# Side-chain swaps in an antibody Fv against FliS

The starting design is an antibody Fv modelled against a helical face of FliS, a flagellar export chaperone from Hyphomicrobiales.

Target sequence: MFYEQARRSYENQETNFVEQTEDQHEIVRLILKELRKHLTIIVSDREIELSEQARHYSKAFTALHLLLSSIDTEKGGEISENLVTLYLYIQQQLIDGRTREEFTGDKNIVNIVADLLEAWENIR

Starting design: VH: QVQLVQSGAEVKKPGASVKVSCKASGYLILLFTANWVRQAPGQGLEWMGEIDYGEGNTYYDEKFQGRVTMTRDTSISTAYMELSRLRSDDTAVYYCARSFRYIKVGMQYWGQGTTVTVSS VL: DIQMTQSPSFLSASVGDRVTITCRASQSISSNLAWYQQKPEKAPKRLIYKASTLHSGVPSRFSGSGSGTEFTLTISSLQPEDFATYYCQQDDSYPFTFGQGTKLEIK

Co-folded model of the target and the binder:
Amino acid sequence: MFYEQARRSYENQETNFVEQTEDQHEIVRLILKELRKHLTIIVSDREIELSEQARHYSKAFTALHLLLSSIDTEKGGEISENLVTLYLYIQQQLIDGRTREEFTGDKNIVNIVADLLEAWENIR
Amino acid sequence: QVQLVQSGAEVKKPGASVKVSCKASGYLILLFTANWVRQAPGQGLEWMGEIDYGEGNTYYDEKFQGRVTMTRDTSISTAYMELSRLRSDDTAVYYCARSFRYIKVGMQYWGQGTTVTVSS
Amino acid sequence: DIQMTQSPSFLSASVGDRVTITCRASQSISSNLAWYQQKPEKAPKRLIYKASTLHSGVPSRFSGSGSGTEFTLTISSLQPEDFATYYCQQDDSYPFTFGQGTKLEIK
């Protein structure tokens, strides 16, 4: 349920929302975990194939897009503004830091997502 | 819109201590740092230090090292600043302000300020 | 400690004027600079961060520029509500020091 449902929402967010708050919270949590996973690989010192690197960047950008597009800035107030700031920062670091050889952006973007996941679990 | 709510004004004698509280919204508190900034009458802003909500790591300006203690209680989204061995030149408005823990975007939100008066 | 020096300390101008306030850092702070507006008896309010990024809801007549050691805040057409004291602050390196402030008076 969780990974498969989150993956479908991750890829098709426009078409279906789960109406219950508990399910929406879980979907965001799973997207954040996907983002952390791909960011962790991107910021690592490990050599990876260029096609695998491209896949991790693509998945990270898709996760950020889903997270950003799910925010209601008119109704969300402070929390929505803060989330947008964090997600846009991560996105910009991926854009600016991407090279063929290594990530040169702020590696703390992984810590941002890790702390956001911890905070997200406490919001329930 | 969003406010940090600080404890009320304090009048203290030289040599005493004061503890100011600052309650913030609970959302995403682990991603933030509480800053303390003071302003003496007719003077500019003076950064005193910070504490992150996540791990409770602190950094104090050298001028206050040994006299200031910053703590936090994440369960009630509240930061505290205690200044000891007060002198008359510690008379100021004390502000709390929130910044992001990992990114440099300045201090987004400020408390209303707490007036501390130190007089003999 | 990184010293932040603002100029001028006082500025008097008319509604509609273009106003420029400068801030100099004693060493490079990259673009890690914020500008604050403080009105009498009020807490400061962030106008700009990262030297040039305008906070949401701040009027577009405010702009910031600079990097390294030299920074400017510009108000393109001064309004009566812009009477305030303006502070720069570096958040590059601890301690996060403020400039001494620029008091802007409207004629």

All structures and binding effects here are computed predictions, not measurements. Numbering is sequential along each chain. Binder residues carry VH or VL, and unprefixed residues belong to FliS.

The Fv sits on its heavy chain. In CDR-H1, VH L28 and VH L31 cover a hydrophobic strip formed by I79, L83, L86, I112 and L116. CDR-H3 lies alongside, with VH F100 against N82, T85 and L86, and VH I103 against Y89. Acidic residues flank the strip: E78 pairs with VH R98, and D115 with VH R101.

## Step 1: VH F32Y

VH F32, in CDR-H1, rests against N82. With tyrosine here, the binder is predicted to underperform the start. The variant cannot be placed reliably, so it is only a guess that the added hydroxyl lacks room.

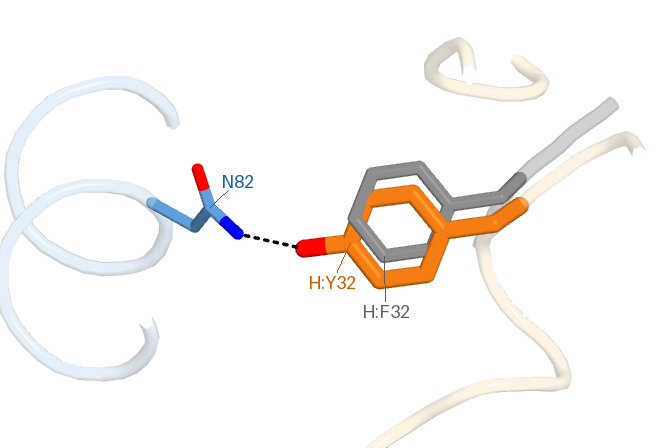
VH F32Y beside N82, with the old side chain gray, the new one orange and target residues blue. Each close-up shows one of several predicted models, with close polar atoms joined by dashes; the text follows the consensus of the predictions, so the two can differ.

## Step 2: VH L31R

VH L31 sits among L86, I112, D115 and L116. Given arginine, the model expects diminished binding. No dependable pose emerges. Although D115 offers an opposite charge, the site is mostly hydrocarbon and probably a costly place to bury a guanidinium.

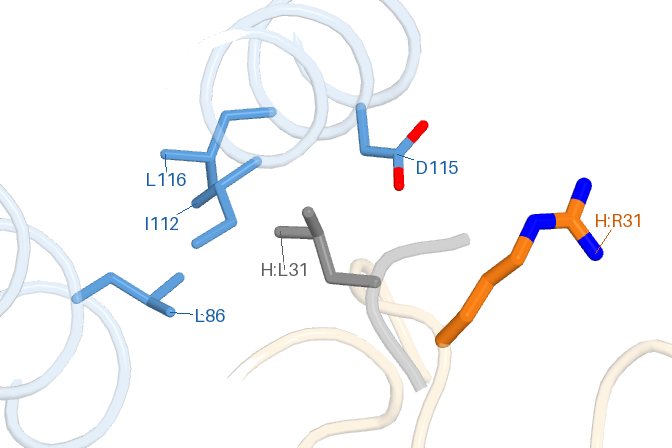
VH L31R with L86, I112, D115 and L116.

## Step 3: VH R101K

Lysine replaces the CDR-H3 arginine that forms a salt bridge with D115. The computed verdict is a large gain, and this becomes the working design.

The lysine only grazes D115, but VH I103 now reaches L86 and I112. Meanwhile VH F32 eases off N82, and VH Y102 loses its packing against D115. The benefit may come from the loop settling better onto the hydrophobic strip.

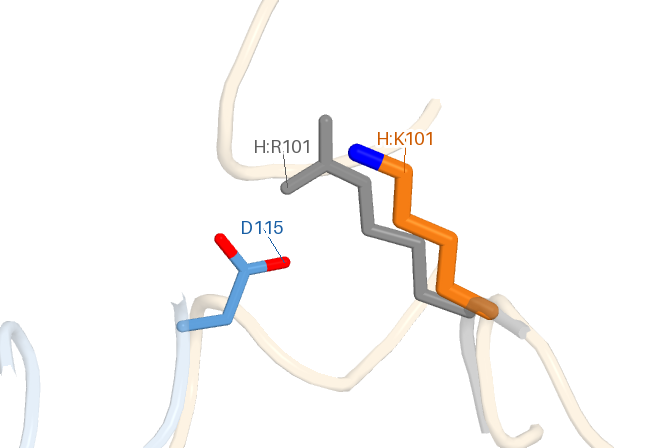
VH R101K beside D115.

## Step 4: VH F100L

The ring of VH F100 spans N82, T85 and L86. The swap to leucine costs a great deal of predicted affinity.

Leucine keeps only N82, and VH I103 loses I112. New contacts elsewhere, including a salt bridge from VH K101 to D115, do not compensate. The ring's breadth seems necessary to cover this stretch of helix.

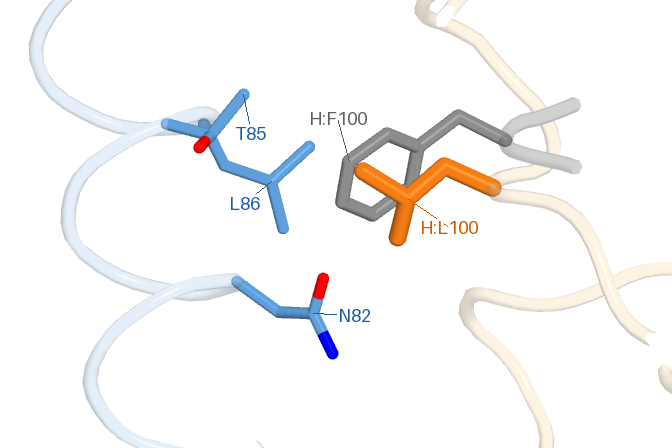
VH F100L with N82, T85 and L86.

## Step 5: VH Y102R

VH Y102, also in CDR-H3, lies against N108, N111 and I112 and hydrogen-bonds to D115. In the modelled complex, the arginine variant binds about as favorably as the working design, so tyrosine stays.

Arginine still packs against N111 and I112, hydrogen-bonds to N108 and forms a salt bridge with D115. CDR-H1 gains some packing while VH I103 loses I112, apparently an even trade.

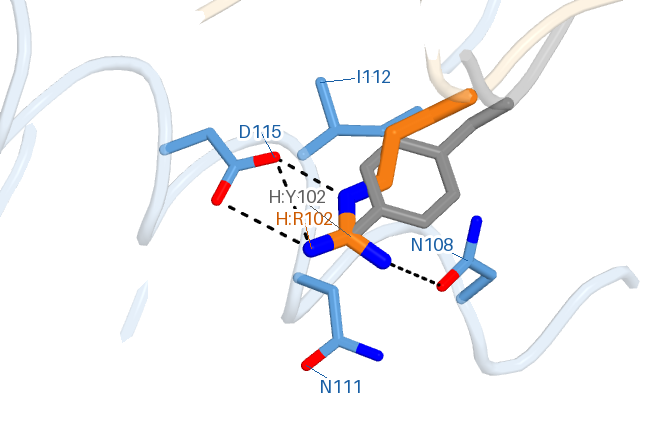
VH Y102R with N108, N111, I112 and D115.

## Step 6: VH F100D

Aspartate takes the place of the VH F100 ring over N82, T85 and L86. The binder is predicted to fall far short of the working design, and its placement is uncertain. A short carboxylate would likely give up the packing and bring negative charge to an already acidic face.

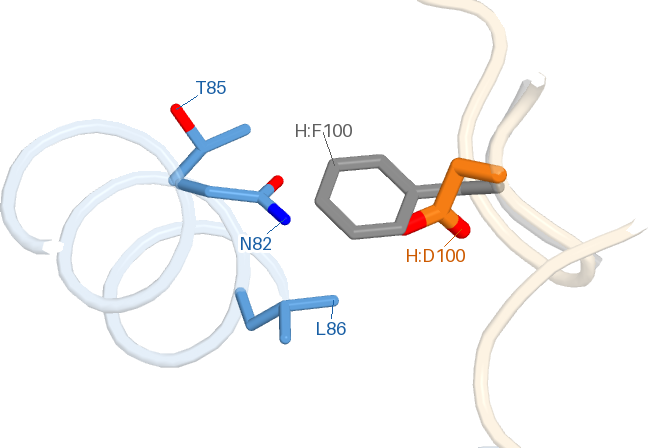
VH F100D with N82, T85 and L86.

## Step 7: VH I103L

In the working design, VH I103 touches L86, Y89 and I112. Given leucine, the model expects greatly diminished binding and offers no trustworthy pose. The two side chains are isomers, which suggests that branching matters here, through either fit or loop conformation.

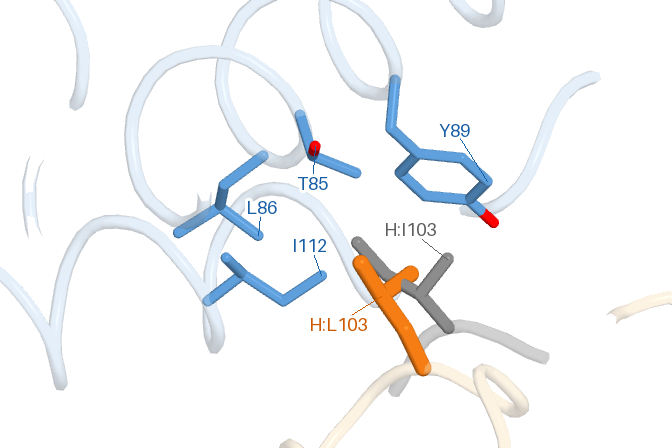
VH I103L with T85, L86, Y89 and I112.

## Step 8: VH I103F

Phenylalanine replaces the same isoleucine, against L86, Y89 and I112. The predicted verdict is a large loss. The complex is not well defined, but the ring may be too bulky for the site. Hydrophobicity alone does not appear sufficient.

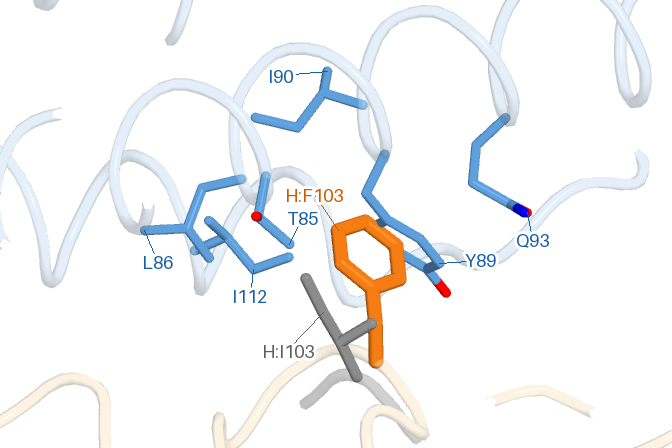
VH I103F laid onto the earlier design's pose, with T85, L86, Y89, I90, Q93 and I112.

## Step 9: VH L30E

VH L30, in CDR-H1, leans on E118. With glutamate there, much of the predicted affinity is lost. There is no reliable geometry to inspect, though repulsion from E118 and nearby D115 could compound the loss of leucine's packing.

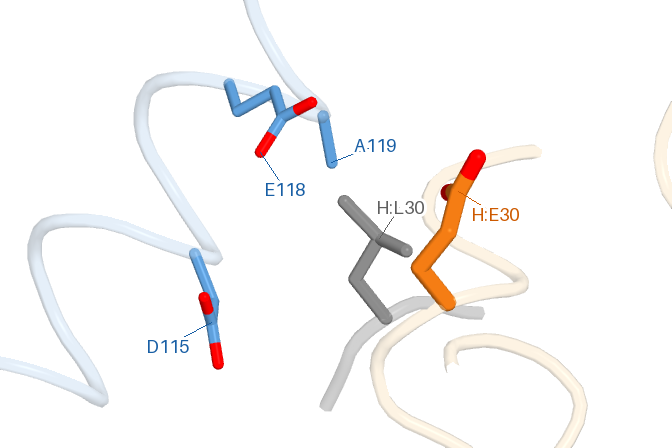
VH L30E with D115, E118 and A119.

## Step 10: VH L30Y

This swap puts tyrosine in place of the leucine against E118. The variant is modelled to bind far less favorably than the working design, and its pose is again unresolved. Since a neutral residue also fares badly, leucine's size and aliphatic shape probably matter.

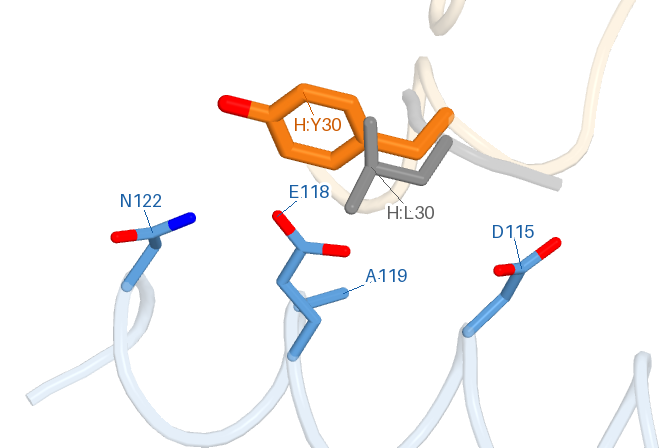
VH L30Y with D115, E118, A119 and N122.

## Step 11: VH Y109K

VH Y109, at the end of CDR-H3, rests on E78 and, in the working design, hydrogen-bonds to E78 and N82. With lysine, the binder is predicted to perform much as before, and the swap is not kept.

Lysine makes only glancing contact with E78, while VH F32 regains N82. The tyrosine's contacts look dispensable, perhaps because VH R98 already engages E78.

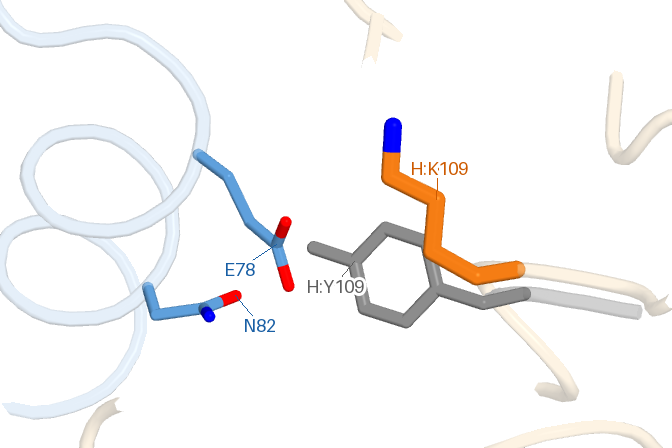
VH Y109K with E78 and N82.

## Step 12: VH L31M

VH L31 now contacts I112, D115 and L116. Given methionine, the model expects weaker binding.

Methionine keeps those neighbors and adds L86, and VH F32 returns to N82, so the contacts do not explain the loss. Possibly the site prefers compact leucine to a longer, flexible chain, which would also fit the arginine result.

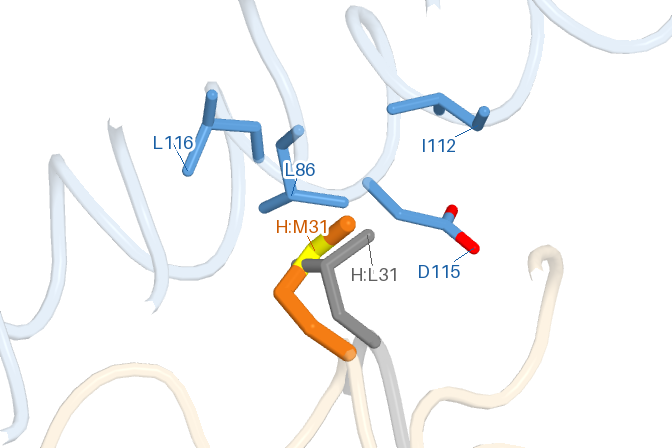
VH L31M with L86, I112, D115 and L116.

## Step 13: VH F32Y

The tyrosine swap recurs, now alongside VH K101, with VH F32 only brushing N82. The computed verdict is a large loss. No credible pose is available to explain it. With so little target contact, the phenylalanine may serve mainly to support the binder's own loops.

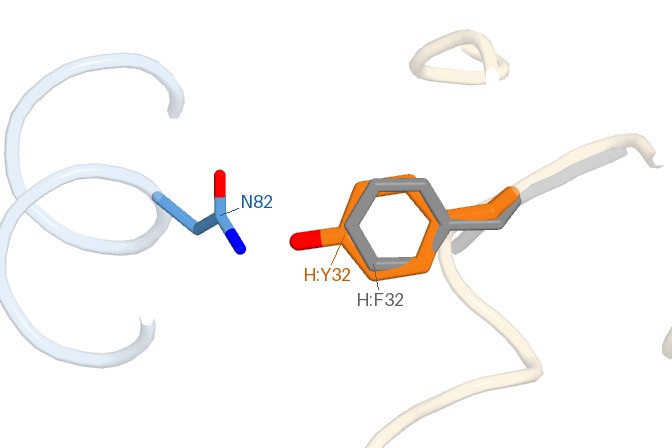
VH F32Y laid onto the earlier design's pose, beside N82.

## Step 14: VH G54K

VH G54, in CDR-H2, has no consistent contact with FliS. With lysine in its place, predicted affinity rises, and the swap joins VH R101K in the working design.

The new side chain lies against D115 and forms salt bridges with both D115 and E118, while VH Y102 gives up its hydrogen bond to D115. These acids are about one helical turn apart, and a flexible cation reaching both plausibly accounts for the gain.

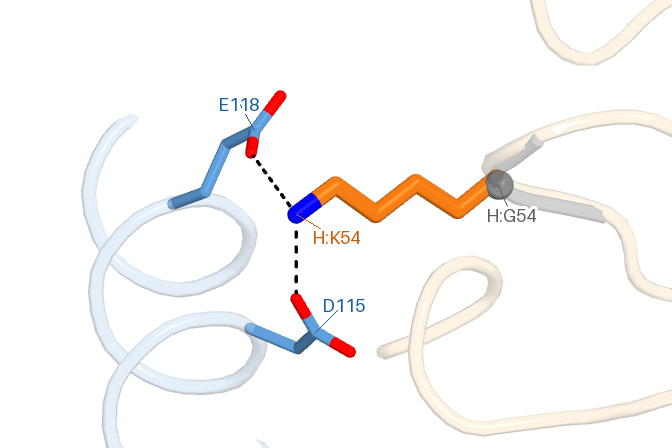
VH G54K with D115 and E118.

## Step 15: VH F100V

Valine replaces VH F100, which still covers N82, T85 and L86. In the modelled complex, this variant binds far less favorably than the working design and finds no convincing position. As with leucine and aspartate, the smaller side chain probably cannot span the surface.

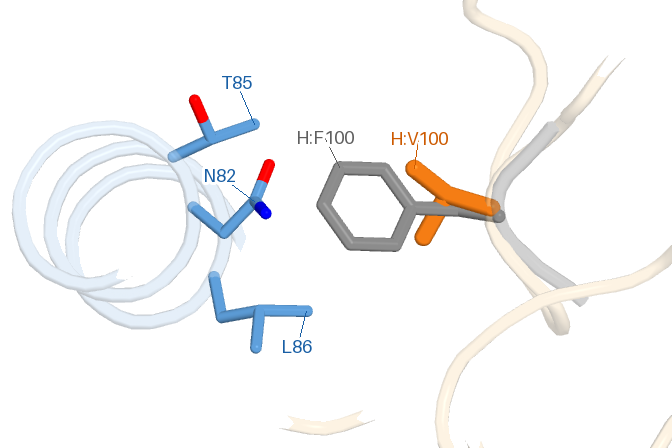
VH F100V laid onto the earlier design's pose, with N82, T85 and L86.

## Step 16: VH D52T

VH D52, in CDR-H2, makes no sustained contact with the target. With threonine, the binder is predicted to outperform the working design, and the swap is carried forward.

Threonine does not engage FliS either, so the effect looks indirect. VH K101 gains a salt bridge with D115, although VH K54 loses its packing there and VH E55 brings a like charge close. Removing a carboxylate may leave the lysines freer to pair with the target.

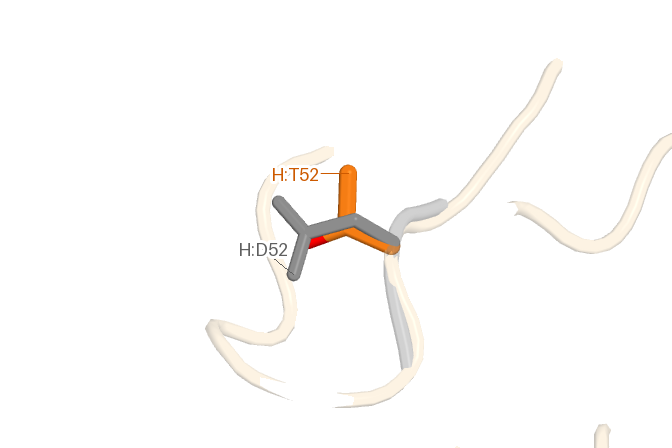
VH D52T, with no target residue close enough to be drawn.

## Step 17: VL H55Q

VL H55, in CDR-L2, just reaches E81. Given glutamine, the model expects essentially unaltered binding, so histidine stays. Glutamine hydrogen-bonds to E81, but VH Q108 loses its hydrogen bond to N82, and the changes may cancel.

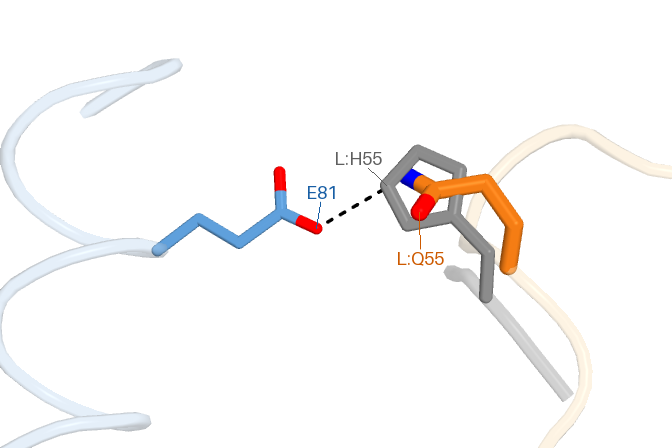
VL H55Q beside E81.

## The final design and what FliS wants

The best design carries VH R101K, VH G54K and VH D52T. It is predicted to bind far better than the start, with a confidently modelled interface.

Final design: VH: QVQLVQSGAEVKKPGASVKVSCKASGYLILLFTANWVRQAPGQGLEWMGEITYKEGNTYYDEKFQGRVTMTRDTSISTAYMELSRLRSDDTAVYYCARSFKYIKVGMQYWGQGTTVTVSS VL: DIQMTQSPSFLSASVGDRVTITCRASQSISSNLAWYQQKPEKAPKRLIYKASTLHSGVPSRFSGSGSGTEFTLTISSLQPEDFATYYCQQDDSYPFTFGQGTKLEIK

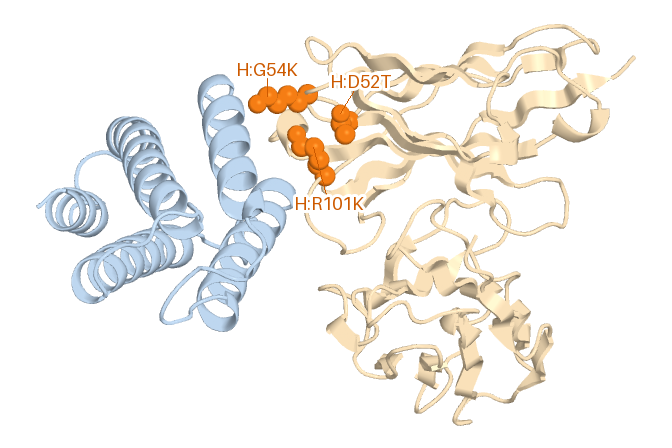
The whole final complex, with FliS pale blue, the binder pale orange and side chains that differ from the start as orange spheres.

The predictions favor closely fitted hydrophobic side chains along the strip around L86 and I112: phenylalanine at VH 100, isoleucine at VH 103 and leucine at VH 31, flanked by leucine at VH 30 and phenylalanine at VH 32. Every replacement tried at these positions lowers predicted binding, even the conservative ones.

At the acidic margins, they favor lysines at VH 54 and VH 101 facing the D115 and E118 patch, with neutral threonine at VH 52. VH R98 pairs with E78, though no swap tests it. VH 102, VH 109 and VL 55 each tolerate the one alternative tried.

They argue against putting charge into the hydrophobic positions, shrinking the VH 100 ring or reshaping VH 103. An added contact alone is no reason to expect tighter binding.